The target is Escherichia coli orotidine 5'-phosphate decarboxylase: MTLTASSSSRAVTNSPVVVALDYHNRDDALAFVDKIDPRDCRLKVGKEMFTLFGPQFVRELQQRGFDIFLDLKFHDIPNTAAHAVAAAADLGVWMVNVHASGGARMMTAAREALVPFGKDAPLLIAVTVLTSMEASDLVDLGMTLSPADYAERLAALTQKCGLDGVVCSAQEAVRFKQVFGQEFKLVTPGIRPQGSEAGDQRRIMTPEQALSAGVDYMVIGRPVTQSVDPAQTLKAINASLQRSA

The starting design is a 70-residue minibinder: GDEELDAEFARMTAAELDAELSRLVRRLFRPDLDGEGPLTAAERERYWQIIERLDRAVEKAEREEAEAAQ

Structure prediction before any mutation:
């Protein structure tokens, strides 16, 4: 058992970078992870990898020093969400998420399940709108709100329920910081280092742009995992973030 | 099979279903605590499926118990 004082190593890394792991082979995932330094990033493990490799894989990453975002997006009745979030907390993860559209009762139950963990509790984040949804999809479900308005409404509900923050797009970050304040954490996927497809219709942001927009944690996948030198790529990203701060 | 699971769940109270949910979730995340050893990937996949069925069964049982209490 590791010392509790060393596990408060949430101060071990000041980097907002969360590297998204996407592997179908355990050895390939660990080979990548062994190339990088836990002081330079945290790691994200999704439902597919958790199902394939199990909780022991998460513990192996934690033993290597990494904080883990366990991205399972719970969207269940209140009791199931509470059980699942508590189980993730018991595994010792840094961050866990639920879907905001599960509603206030589900989100409140999830938050309350973390109270016994005190300062060791993971950050509890809600996902607002799936990136695959269009305005017409919401209309087909009987909603009159745009995806942006619905995402903001769900973020407001998330904050009201006492959760730590939301997963949002980089486009939403400026607005959400204005509306919800600096303490409400923003987690943003799809961030790419300098030199990527600037001007893409999706408005892909660099890490520096995301930080300037108010993003607290940025999820970066293939630009790091498929880099020739992931360790150097991460150090360059972190250096650029320090210059921009 | 799935039909047999659904029939079993239909006979359980909301409290009993909730306890079973807790047990499966614990097995999925902390297999080390019960001495049974780790689950395989196929077993974890099956556990997710069973949890989904239990989730629906709890919702149904809670609704029926609330209606009966009126």
């Amino acid at each position: 058992m590791t010392l509790t004082a060393s596990s408060s190593s949430r101060a071990v890394t000041n980097s907002p970078v969360v590297v998204a792991l996407d592997y179908h082979n355990r050895d390939d995932a660990l080979a990548f992870v062994d190339k990088i330094d836990p002081r330079d990033c945290r790691l994200k493990v999704g439902k597919e990898m958790f199902t394939l490799f199990g909780p022991q894989f998460v513990r192996e990453l934690q033993q290597r020093g990494f904080d883990i975002f366990l991205d399972l997006k719970f969207h269940d009745i209140p009791n199931t969400a509470a059980h699942a979030v508590a189980a993730a907390a018991d595994l010792g993860v840094w961050m866990v998420n639920v879907h905001a559209s599960g509603g206030a009762r589900m989100m409140t139950a999830a938050r309350e399940a973390l109270v016994p963990f005190g300062k060791d509790a993971p950050l509890l984040i809600a996902v607002t709108v799936l990136t695959s949804m269009e305005a017409s999809d919401l209309v087909d479900l009987g909603m009159t709100l745009s995806p942006a308005d619905y995402a903001e409404r769900l973020a407001a509900l998330t904050q009201k329920c006492g959760l730590d923050g939301v997963v949002c797009s980089a486009q939403e970050a400026v607005r959400f910081k204005q509306v919800f304040g600096q303490e409400f954490k923003l987690v943003t996927p799809g961030i790419r280092p300098q030199g990527s497809e600037a001007g893409d219709q999706r408005r892909i942001m660099t890490p520096e742009q995301a930080l300037s927009a108010g993003v607290d944690y940025m999820v970066i996948g293939r630009p790091v995992t498929q880099s020739v030198d992931p360790a150097q790529t991460l150090k360059a990203i972190n250096a650029s973030l320090q210059r921009s701060a | 099979g799935d039909e047999e699971l659904d029939a079993e769940f239909a006979r359980m109270t909301a409290a009993e279903l909730d306890a079973e949910l807790s047990r499966l979730v614990r097995r999925l995340f902390r297999p080390d605590l019960d001495g049974e050893g780790p689950l395989t990937a196929a077993e974890r996949e099956r556990y997710w499926q069973i949890i989904e069925r239990l989730d629906r069964a709890v919702e149904k049982a809670e609704r029926e118990e609330a209606e009966a209490a009126q």

The site combines a hydrophobic patch (target F50, L72, F74, A87, A88) with a more polar stretch (target D76, N79, T80, H83). Binder helix 2 places F29 on the patch and runs past target H83. From helix 3, R44 and W48 meet target T51, while D55, V58 and E59 surround target I77. All structures and effects described here are model predictions, plausible but untested by experiment. Each design modifies the reference, meaning the best binder so far.

F29W/R44S/I51L, applied to the starting design, yields a far looser predicted binder. No reliable pose remains. Tryptophan may be too large for the patch that F29 fills, and serine is probably too short to keep R44's hydrogen bonds to the backbone of target T51 and L52, but the effects cannot be separated.

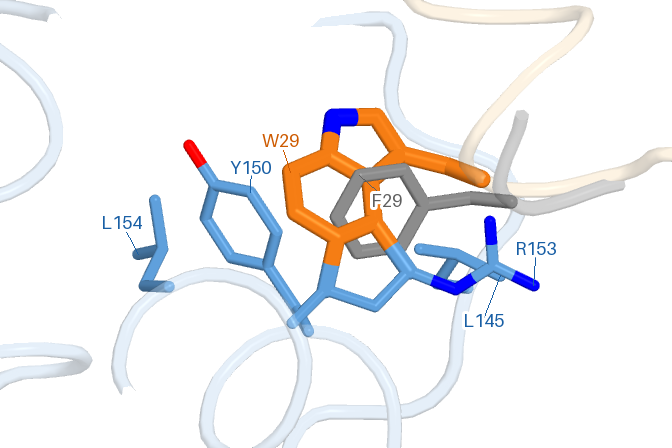
F29W near target L145, Y150, R153 and L154, with the old binder overlaid on the new pose (old side chain gray, new orange, target residues blue). Dashes in these pictures mark polar contacts in a single prediction; the text follows the consensus of the predictions, so the two can differ.

Set against the reference, the S22G variant shows superior predicted binding. Serine rests against target H83, whereas glycine only grazes it. Removing the side chain may let helix 2 settle more comfortably over the histidine ring. S22G is carried forward.

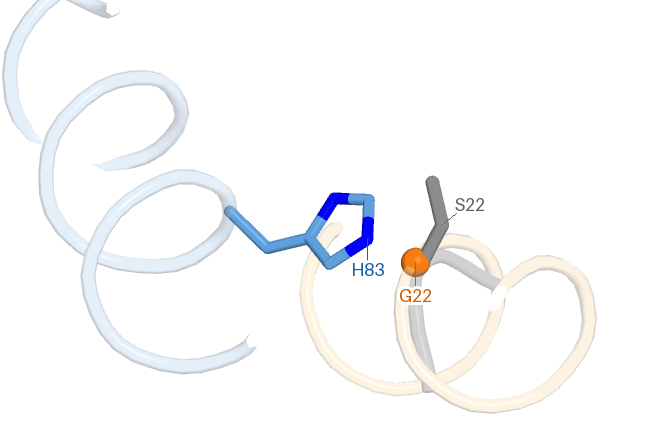
S22G beside target H83.

The D18L/L21H/F29I variant's engagement with the target likely fades sharply, and its placement becomes uncertain. Leucine cannot reproduce D18's side-chain hydrogen bonding at target N79 and H83, histidine adds polarity where L21 meets target T80, and isoleucine removes the aromatic ring from the patch. Any of these could contribute.

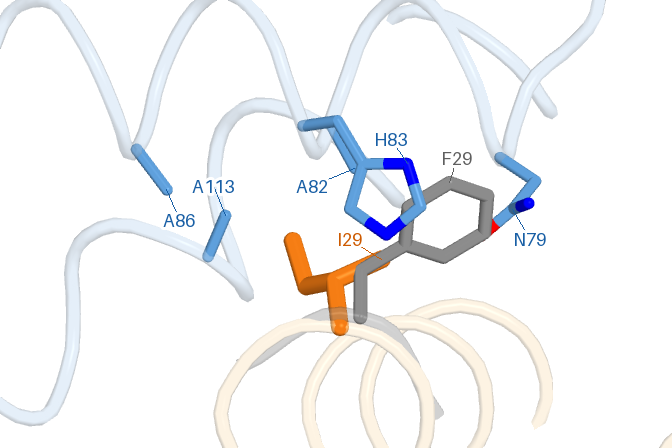
F29I near target N79, H83 and A86, with the old binder overlaid on the new pose.

If the binder takes on L21N/G22H/P31L, its engagement will likely be severely impaired. The model cannot position it confidently. Asparagine may weaken L21's nonpolar contact with target T80 and H83, histidine may crowd target H83, and the binder loop loses the proline that lies against target P55.

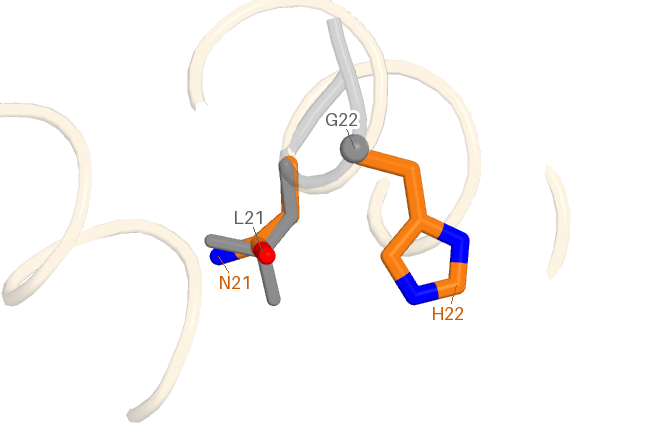
L21N/G22H, with the old binder overlaid on the new pose.

The modeled complex suggests that E8M/E36G/V58L loosens binding. Binder positions 8 and 36 make no consistent target contact before or after. L58 keeps valine's contact with target I77 and adds N79, and binder R30 gains a salt bridge to target D90, but binder W48 loses its packing against target T51.

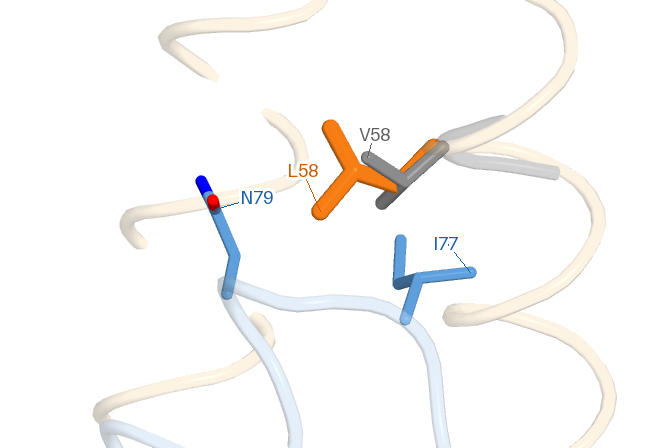
V58L beside target I77 and N79.

G22N/R30T/P31N/D55F yields a much looser predicted binder, with no dependable pose. In the reference, D55 hydrogen-bonds to target T80 and the backbone of target I77, which a phenyl ring cannot do. The loop substitutions also put contacts with target D90 and P55 at risk, so the cause is unresolved.

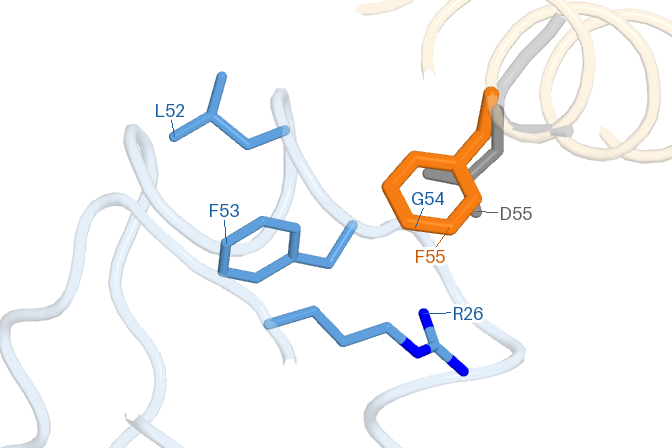
D55F near target R26, L52, F53 and G54, with the old binder overlaid on the new pose.

Compared with the reference, D18Q/F29I/D55Y is computed to be far inferior, and its binding mode is unclear. It replaces the ring on the hydrophobic patch along with the aspartates that hydrogen-bond to the polar stretch, plausibly disturbing both regions at once.

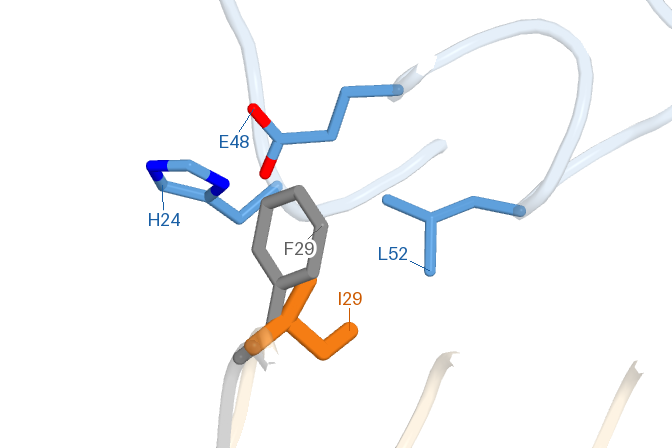
F29I near target H24, E48 and L52, with the old binder overlaid on the new pose.

The E45Y variant's engagement likely falls steeply. Tyrosine packs against target T51, which glutamate hardly reaches, yet binder V58 and E59 both lose contact with target I77. The bulky ring may shift helix 3, at a cost that outweighs the contacts gained.

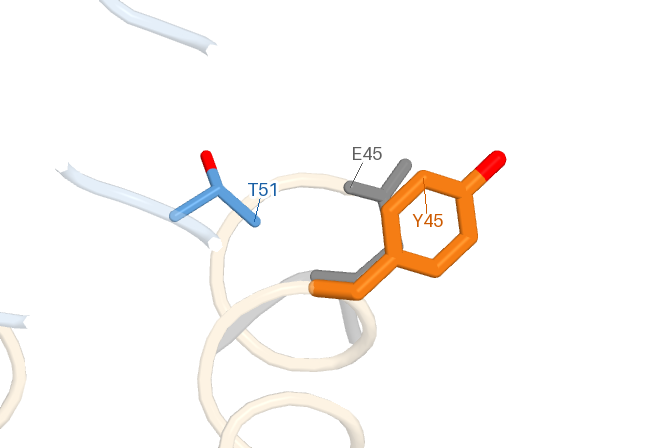
E45Y beside target T51.

With G22S/Y47L/E62Q, engagement will likely be enhanced. Serine again rests on target H83, position 47 stays off the interface, and position 62 still only brushes target N79. Elsewhere, binder I51 and E52 gain packing on target T80 and I77, respectively, and binder R30 pairs with target D90. Binder D55 also escapes the like charge of target D76, although some other packing is lost. Helix 3 may sit more favorably, but no single substitution can be credited. This design becomes the reference.

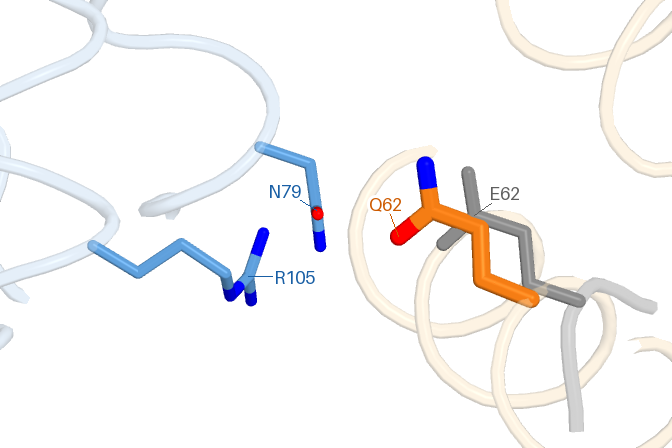
E62Q with target N79 and R105.

The model suggests that S22G/E45I/Q49E/V58L leaves binding about the same. Binder I45 adds packing on target T51 and L58 on target I77, while G22 eases off target H83 and E49 makes no lasting contact. Losses elsewhere, including the salt bridge to target D90, may offset the gains. The reference is unchanged.

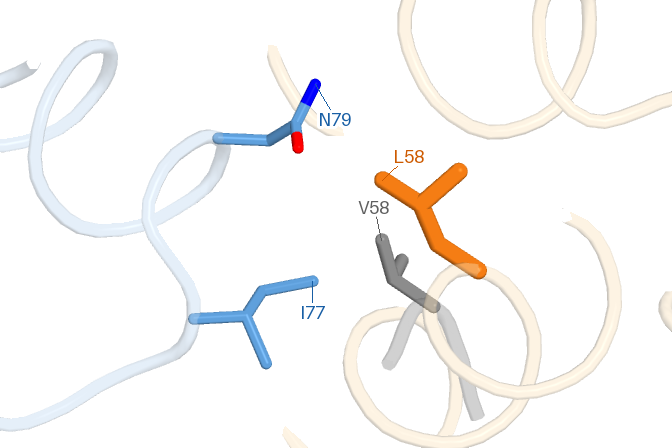
V58L with target I77 and N79.

A19E/S22G/D32E/L33A yields a slightly tighter predicted binder. Glycine lightens the contact with target H83, which gains a backbone hydrogen bond from binder D18. Binder E32 now grazes target Q56, A33 gives up a marginal contact with target D90, and E19 stays off the interface. The gain agrees with the earlier S22G result without isolating it, and all four substitutions are kept.

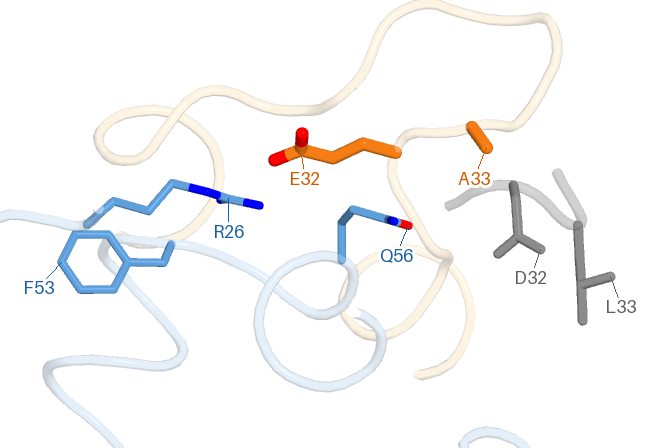
D32E/L33A near target R26, F53 and Q56, with the old binder overlaid on the new pose.

Set against this reference, G22D shows greatly inferior predicted binding. Aspartate both packs against and hydrogen-bonds to target H83, but the backbone bond from binder D18 disappears. Binder F29 loses target L72, W48 loses target K47, and D55 again approaches target D76. Accommodating the aspartate seems to disturb the wider interface.

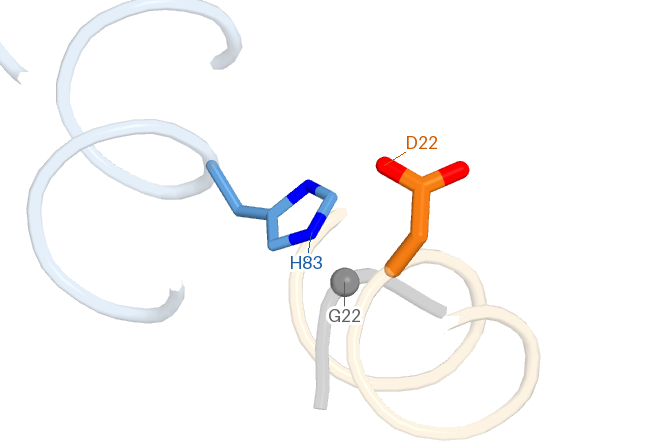
G22D beside target H83.

The V58L variant's engagement likely drops sharply. Valine sits against target N79, whereas the leucine variant has no trustworthy pose. The longer side chain may fit poorly here, but the contacts do not explain why it was less costly in earlier combinations.

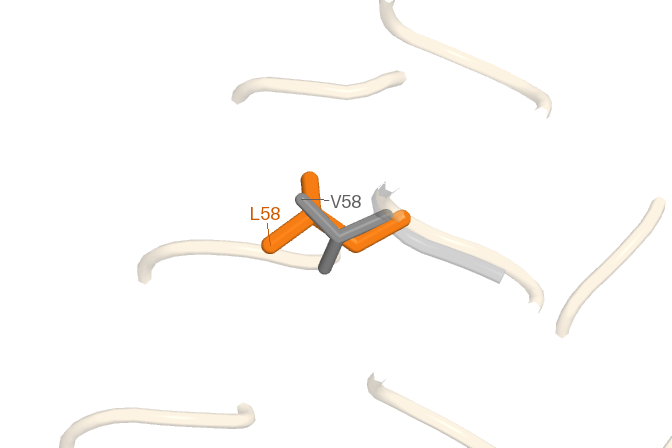
V58L, with the old binder overlaid on the new pose.

If the binder takes on G22S/F29L/R44W/E52Q, engagement will likely be heavily impaired. The pose is uncertain, leaving only the old contacts as a guide. The substitutions remove the aromatic ring on the patch, the arginine that bonds to the target backbone, and the charge behind E52's salt bridge with target K47.

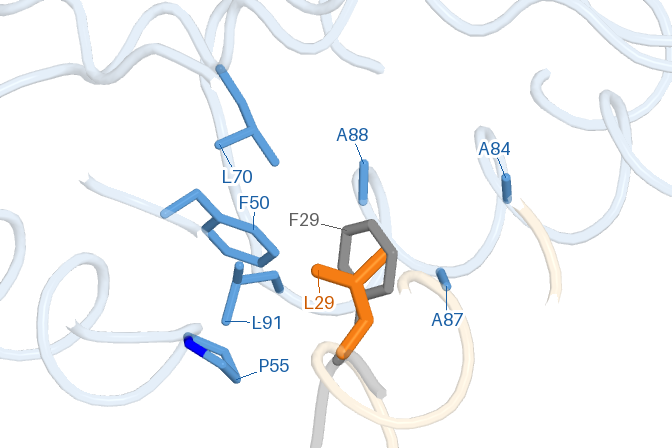
F29L among target F50, L70, A87, A88 and L91.

Modeling suggests that G22K/L28V/E32D/V58L greatly loosens binding, with no well-defined pose. Lysine may crowd target H83, and V58L is already unfavorable alone in this reference. Binder L28 only skims target F50 and P55, as E32 does target Q56, and the effect of shortening them is unknown.

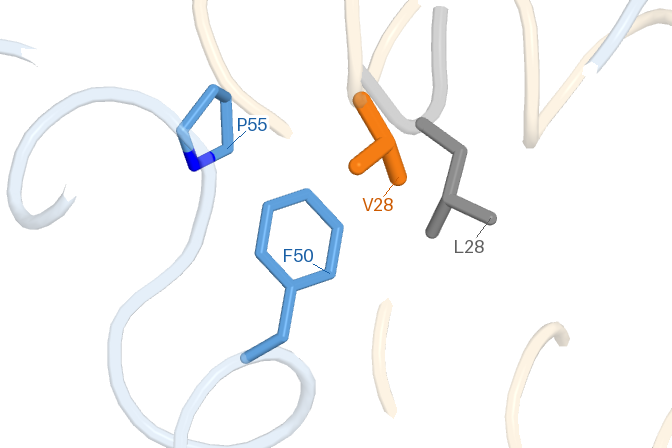
L28V beside target F50 and P55.

The best design carries A19E/S22G/D32E/L33A/Y47L/E62Q and is predicted to bind far better than the start: GDEELDAEFARMTAAELDEELGRLVRRLFRPEADGEGPLTAAERERLWQIIERLDRAVEKAQREEAEAAQ

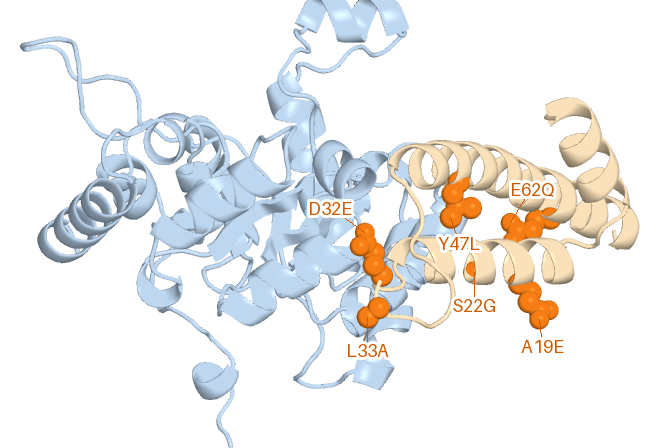
The final complex, with the target pale blue, the binder pale orange and side chains that differ from the start as orange spheres.

The predictions favor a binder with aromatic anchors bordered by polar contacts. F29 covers target F50, L70, L72, A87 and A88, while W48 packs on the same patch and hydrogen-bonds to target T51. Around them, R44 bonds to the backbone of target T51 and L52, E52 pairs with target K47, D18 bonds to target H83, D55 to target N79 and T80, and E59 to target N79. Nonpolar L21, V25, A41, I51 and V58 complete the binder's contact surface. Every design that replaces D18, L21, F29, R44 or D55 fares far worse, although always with other substitutions present.

The predictions also favor a very small residue at binder position 22, facing target H83, with glycine preferred and serine tolerated. They disfavor aspartate there, tyrosine at 45 and, in the final background, leucine at 58. A larger side chain that adds a local contact can cost more across the rest of this interface than it gains.